The target is a thioesterase domain-containing protein from the Terrabacteria group.

Target sequence: MQSFKTLLRVRHYEMDALGHVNNAVYQNYLEQAAIEHSEHLGATLEVYRELGGVFVMRRVEIDYLRPAVAGDTLEVTTWLKEMRGTRAFRRYEIRKHNEDDLLVTAEALWVWVDAKTMRPRPIPNRLSDKFLPTPNLSATE

Starting minibinder sequence: MSKKEVYQFVLSFYEENGLELEDLTEEDFVAYFNEEQIEKFLKQELAVFKEKGIDTSEFEEFIKKYEQ

Computed backbone of the complex, before any changes:
């Protein structure tokens, strides 16, 4: 599984009353990592405009395993598990930089929609090929 | 075989196995999926059903019929 990694530093204002990163903040980290991964693969806003669509997050499941604190450098690892029809399933793992222990795991459902109507549409092959190159497509035909 | 028939088969298969086909309506499937996208979709769904341990024999027979 090809994955993308990005680093971020936890900011002091992201702490909750317990002195740990507020659980809600982790969603921002996940969305940013997905954006950076897409940009890395050339799936930019300009490409989305050309295709007339956008990915929207329909649902996310997040497991909060261990806390992070202000000043920590976090490593967010993300990859596409699969794409089916209109749906893309993305996985995430968050660790402190250079540590093996998982702080957070997540799976998100993203749906490709028409940018004007917001109705689901089939994911263009141009996009799916960027995220999940599938050399076996000819073997199943 | 019509796109409507393909959609209804997939929906029925989901329902028979206690699954929900989300974020895809018959109207949008018929209007916006081309033949290549349908073939890819059917193969992708088959792979997921196999991973889930679902009996896929009926689905495989349907794909063969569709590809004729």
């Amino acid at each position: 599984m090809q994955s993308f990694k990005t680093l971020l530093r936890v900011r002091h204002y992201e702490m909750d009353a317990l002195g740990h990163v507020n659980n809600a903040v982790y969603q921002n980290y996940l969305e940013q990592a997905a954006i950076e991964h897409s940009e890395h693969l050339g799936a930019t806003l300009e490409v989305y405009r050309e295709l007339g669509g956008v990915f929207v997050m329909r649902r996310v499941e997040i497991d909060y395993l261990r806390p992070a604190v202000a000043g920590d450098t976090l490593e967010v690892t993300t990859w596409l598990k699969e794409m089916r029809g209109t749906r893309a399933f993305r996985r995430y793992e968050i660790r402190k930089h250079n540590e093996d222990d998982l702080l957070v795991t997540a799976e998100a459902l993203w749906v490709w929609v028409d940018a004007k109507t917001m109705r689901p549409r089939p994911i263009p092959n141009r996009l799916s090929d960027k995220f999940l190159p599938t050399p076996n497509l000819s073997a199943t035909e | 075989m019509s796109k409507k028939e393909v959609y209804q088969f997939v929906l029925s298969f989901y329902e028979e196995n206690g699954l929900e086909l989300e974020d895809l309506t018959e109207e949008d499937f018929v209007a916006y999926f081309n033949e290549e996208q349908i073939e890819k979709f059917l193969k992708q769904e088959l792979a997921v059903f196999k991973e889930k341990g679902i009996d896929t024999s009926e689905f495989e027979e349907f794909i063969k019929k569709y590809e004729q």

All structures and binding outcomes here are computed predictions, not assay measurements.

For the F33I variant, altered in a binder loop, we'd expect binding to be far weaker than the starting design's. F33 lies against the target's G85, T86 and P122, whereas the variant cannot be placed reliably. A branched isoleucine probably covers this target loop less well than a flat ring. The starting design remains the running best.

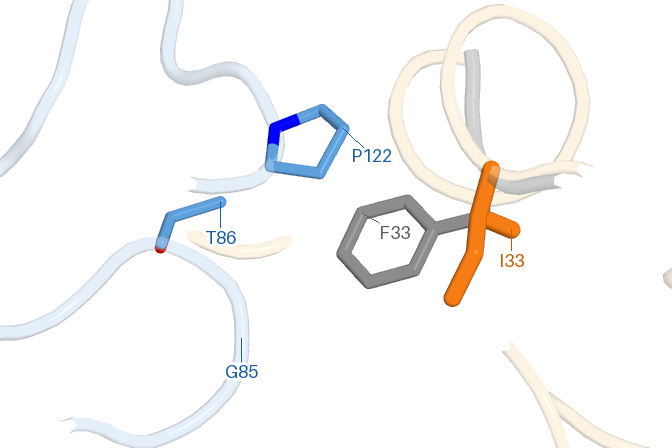
F33I overlaid on the earlier pose near target G85, T86 and P122, with the old side chain gray, the new one orange and target residues blue. Each close-up shows one of several predicted models, with close polar atoms joined by dashes; the description keeps to bonds found in a majority of the models.

In the variant with Y14N in helix 1 and Q37L in helix 3, the predicted interaction with the target is strengthened. Y14 hydrogen-bonds to target R87, while N14 bonds to target R84. L37 rests on target P122 as Q37 does, and its nonpolar side chain may suit proline better. Elsewhere, binder E20 and E22 gain backbone hydrogen bonds to target R87, while binder E36 and K40 lose hydrogen bonds to target N125. Neither replacement can be credited alone, and both enter the running best.

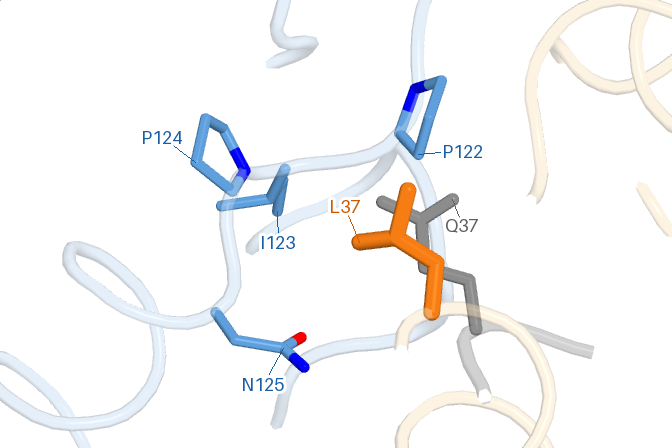
Q37L beside target P122, I123, P124 and N125.

The predicted binding outcome for D28S in helix 2 with Q44E in helix 3, compared with the running best, is a large loss. D28 forms salt bridges with target R119 and R121, which neutral serine cannot make. Q44 touches target M83 and hydrogen-bonds to the backbone of target G85. The variant has no dependable placement to show which change matters, and both are dropped.

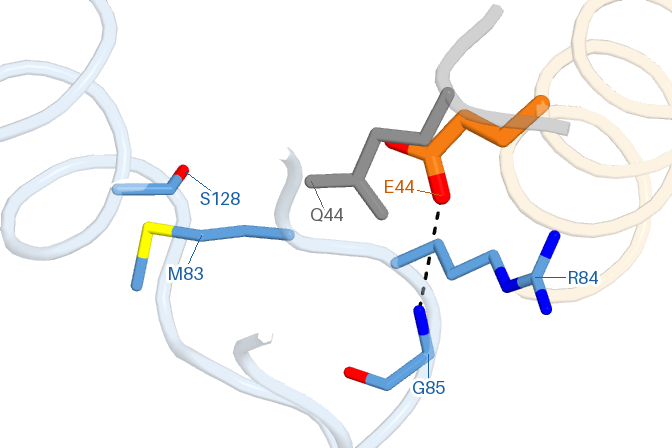
Q44E with target M83, R84, G85 and S128.

For K40Y, in helix 3, we'd expect much weaker binding than the running best's. K40 lies against target N125 and pairs with target D129. Tyrosine removes the positive charge and adds a rigid ring, either of which might explain why no clear binding arrangement emerges. K40 stays.

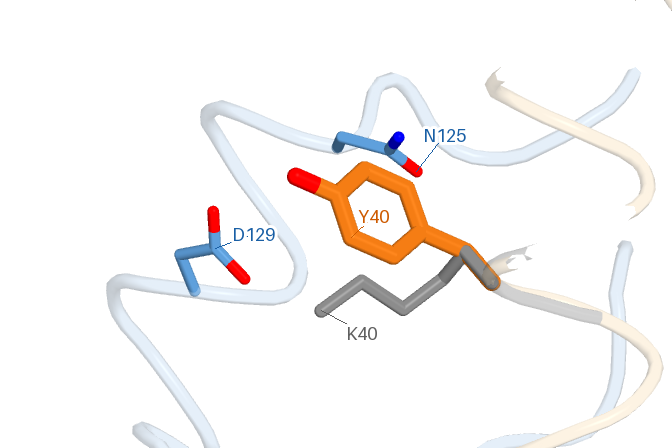
K40Y overlaid on the earlier pose, next to target N125 and D129.

With Q44E alone, the modelled interaction is greatly weakened. E44 keeps the hydrogen bond to the target's G85 backbone but loses the contact with target M83, and binder D23 no longer rests on target R87 and P120. The two side chains are similar in shape, so a charge seems unwelcome beside this stretch of backbone. Q44 is retained. Because this replacement is damaging by itself, the cost of D28S in the earlier pair is unknown.

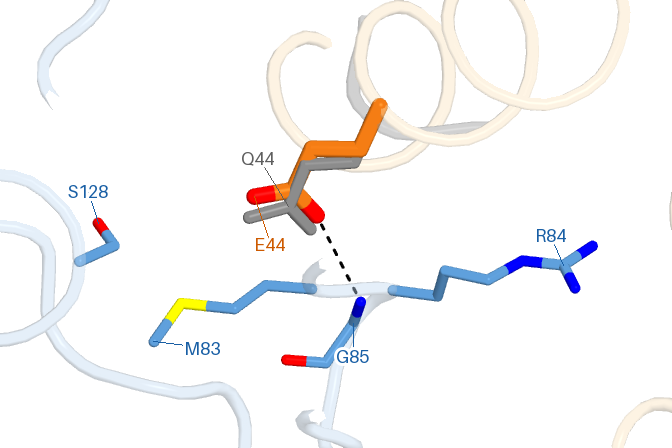
Q44E among target M83, R84, G85 and S128.

The computed outcome for E45N in helix 3, relative to the running best, is a large loss of binding. E45 forms a salt bridge with target R84. Asparagine is shorter and neutral, and the variant's position on the target is uncertain, suggesting that this pairing helps anchor the helix. E45 is kept.

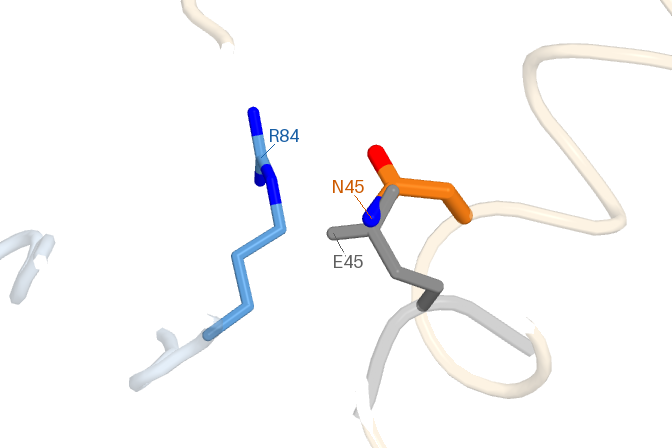
E45N beside target R84.

For the variant combining E22D in a loop with Y32E in helix 2, we'd expect binding to fall far below the running best's. E22 forms a salt bridge with target R59 and meets target R87 through packing and a backbone hydrogen bond. Y32 hydrogen-bonds to target R121 and lies against both it and P122. The variant yields no trustworthy complex. A shorter acid, a missing ring or both could be responsible, and neither replacement is kept.

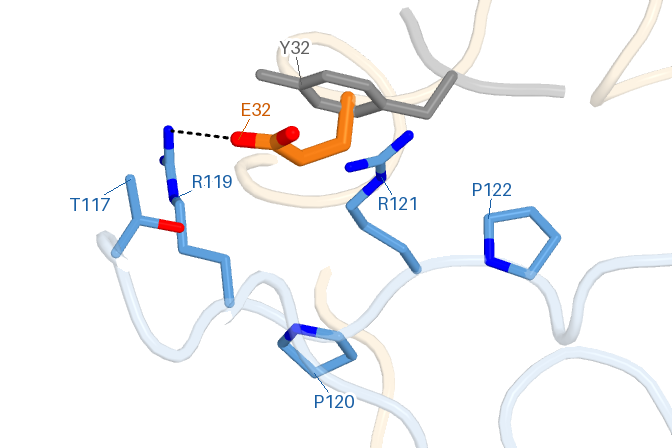
Y32E near target T117, R119, P120, R121 and P122.

In the variant with K40S and E45D, both in helix 3, the predicted interaction is sharply weakened. S40 hydrogen-bonds to target N125 but gives up lysine's salt bridge to target D129. D45 still pairs with target R84, though with a shorter reach. The lost lysine charge would fit the K40Y result, but this step cannot separate the two replacements. The running best is unchanged.

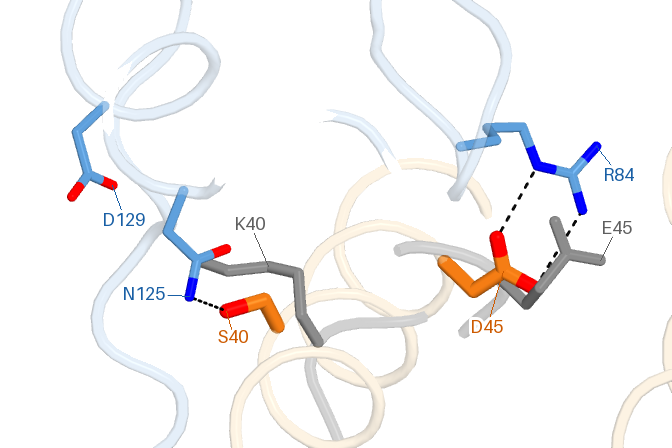
K40S and E45D with target R84, N125 and D129.

The predicted outcome for E22D with V48M in helix 3, set against the running best, is a large loss. D22 preserves the salt bridge to target R59 and touches target L109, but lets go of target R87. V48 contacts target E82 and R84, while M48 contacts only R84. The hydrogen bonds from binder N14 to target R84 and from binder D23 to target T86 also disappear. New contacts elsewhere, including a salt bridge from binder E27 to target R119, apparently do not compensate, and the pair is discarded.

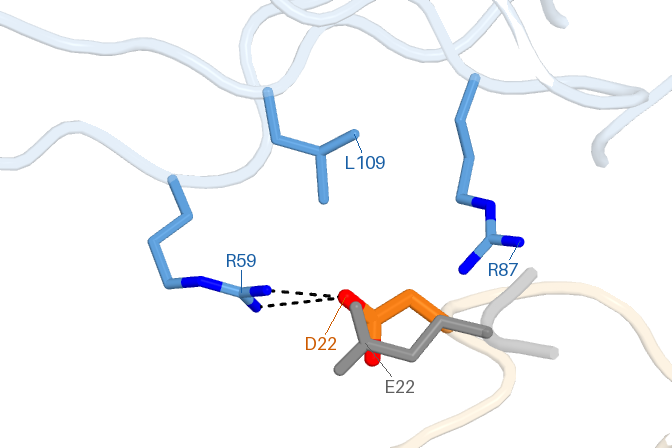
E22D beside target R59, R87 and L109.

For the loop replacement D23Y together with E45Y, we'd expect far weaker binding than the running best's. D23 has a salt bridge to target R58, a backbone hydrogen bond to target T86, and close contact with target R87, V111 and P120. The variant has no well-defined placement, plausibly because bulky neutral rings replace the acids facing target R58 and R84. Neither is carried forward.

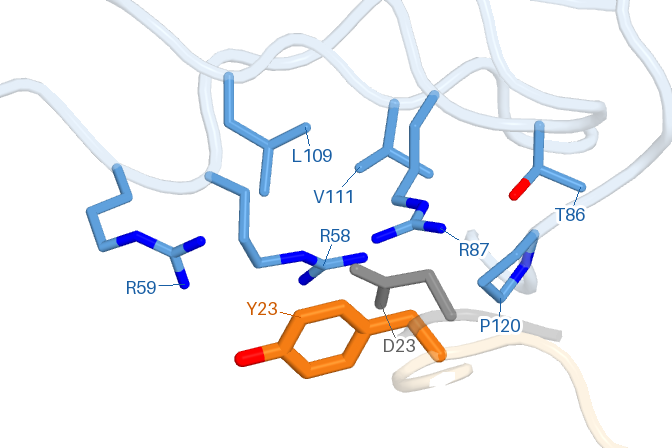
D23Y overlaid on the earlier pose, with target residues including R58, T86, R87, V111 and P120.

In the D23E variant, the predicted interaction with the target is strengthened. E23 keeps the aspartate's contacts and now packs against target R58 as well as pairing with its charge. The extra methylene probably lets the acid fit more snugly along the arginine. This variant becomes the running best.

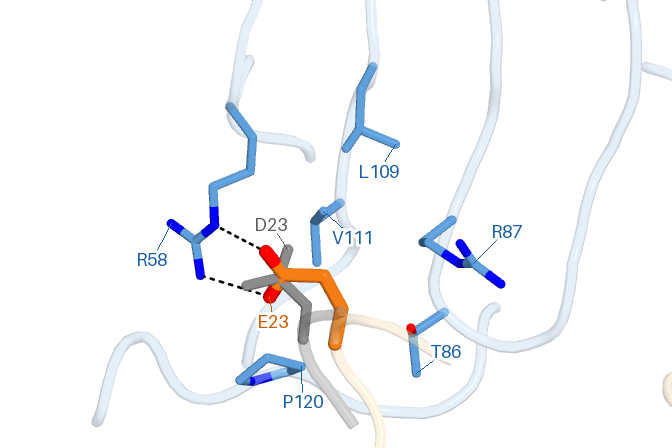
D23E among target R58, T86, R87, L109, V111 and P120.

The computed binding outcome for E22H, with the new running best as the point of comparison, is a loss. H22 retains the backbone hydrogen bond to target R87, but loses the packing there and the salt bridge to target R59. A largely neutral histidine seems a poorer partner for these arginines, and E22 stays.

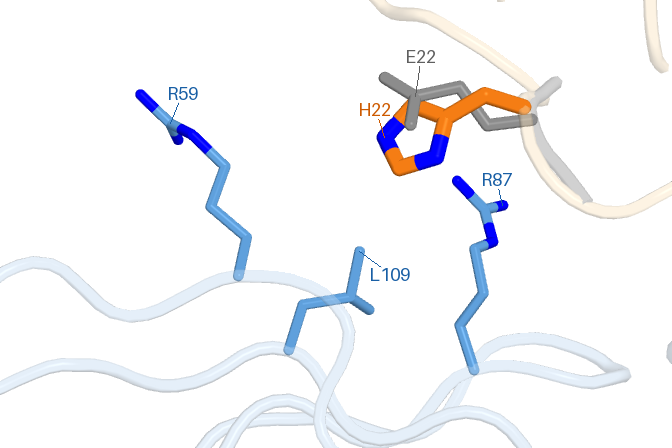
E22H with target R59, R87 and L109.

For the E45Q variant, we'd expect binding to be much weaker than the running best's. E45 both lies against target R84 and pairs with it, while the variant cannot be positioned with confidence. Glutamine has nearly the same size, so this step points to the negative charge as the important feature. The replacement is dropped.

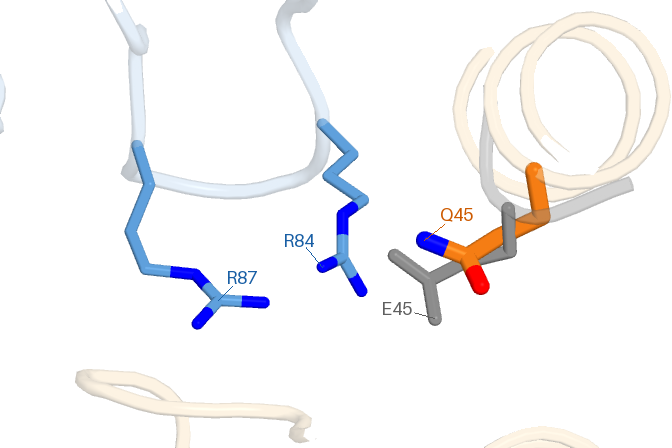
E45Q near target R84 and R87.

In the variant with the loop replacements L19F and E23R, the modelled interaction is greatly weakened. L19 only grazes target R84, whereas E23 sits closely against target R58 and R87. An arginine there would probably be repelled, although without a reliable complex a contribution from the larger F19 cannot be excluded. The running best stands.

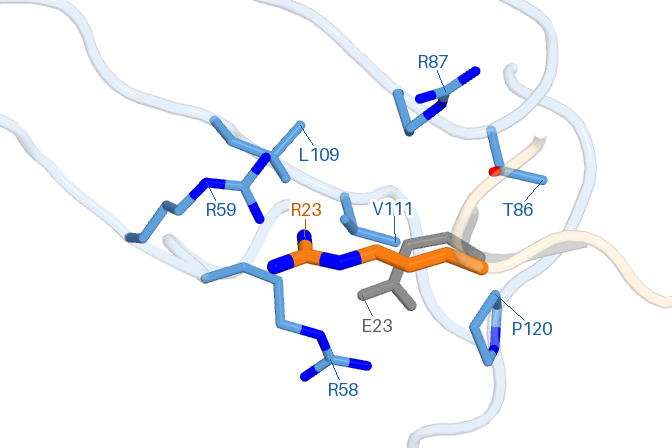
E23R overlaid on the earlier pose, with target residues including R58, R59, R87 and V111.

The predicted outcome for E22D with Y32Q, compared with the running best, is a large loss. The pair shortens the acid facing target R59 and removes the ring lying on target R121 and P122, and the new contacts cannot be established. Neither E22D nor a replacement of Y32 has been tested alone, so their separate costs are unresolved. Both are set aside.

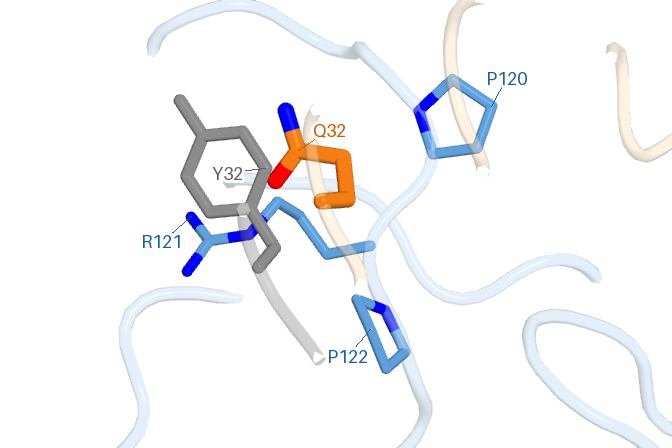
Y32Q beside target P120, R121 and P122.

For the E45I variant, we'd expect binding far weaker than the running best's. Isoleucine cannot form glutamate's salt bridge with target R84, and no convincing bound arrangement is found. Nonpolar surface appears to be no substitute for the charge, so E45 remains.

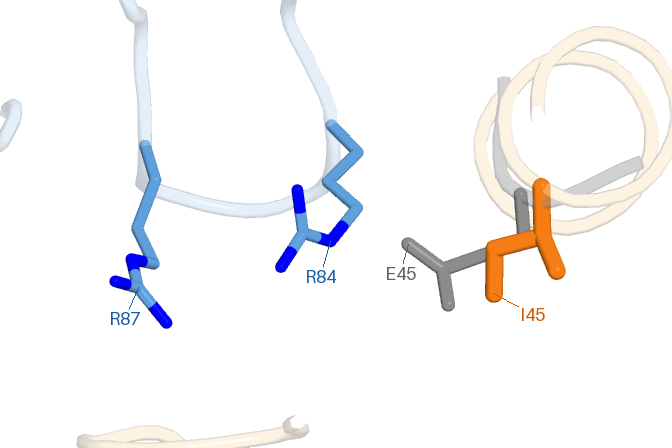
E45I with target R84 and R87.

The best design overall carries Y14N, D23E and Q37L. It is predicted to bind far better than the starting design, and its interface is modelled with confidence.

Final sequence: MSKKEVYQFVLSFNEENGLELEELTEEDFVAYFNEELIEKFLKQELAVFKEKGIDTSEFEEFIKKYEQ

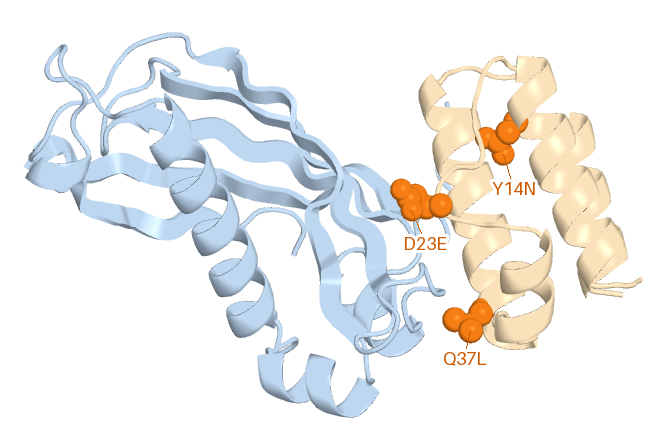
The whole final complex, with the target pale blue, the binder pale orange and the side chains of Y14N, D23E and Q37L as orange spheres.

The predictions favor a binder that meets this arginine-rich surface with well-placed acids. Binder E22, E23 and E45 pair with target R59, R58 and R84, respectively. Single replacements support glutamate at all three, pointing to length at position 23 and charge at position 45. Binder D28 pairs with target R119 and R121, though its own contribution is not isolated.

Around these acids, the predictions favor an aromatic F33 against the target's G85, T86 and P122, a neutral Q44 beside the target backbone, and a positive K40 opposite target D129. The small polar N14 and nonpolar L37 are favored as a pair, while support for the Y32 ring comes only from combined replacements. The changes to avoid are removing or reversing the acids' charges, placing an acid at position 44, and giving up the ring at 33 or the lysine at 40. Shortening E22 or E45 also looks risky, even when the salt bridge survives.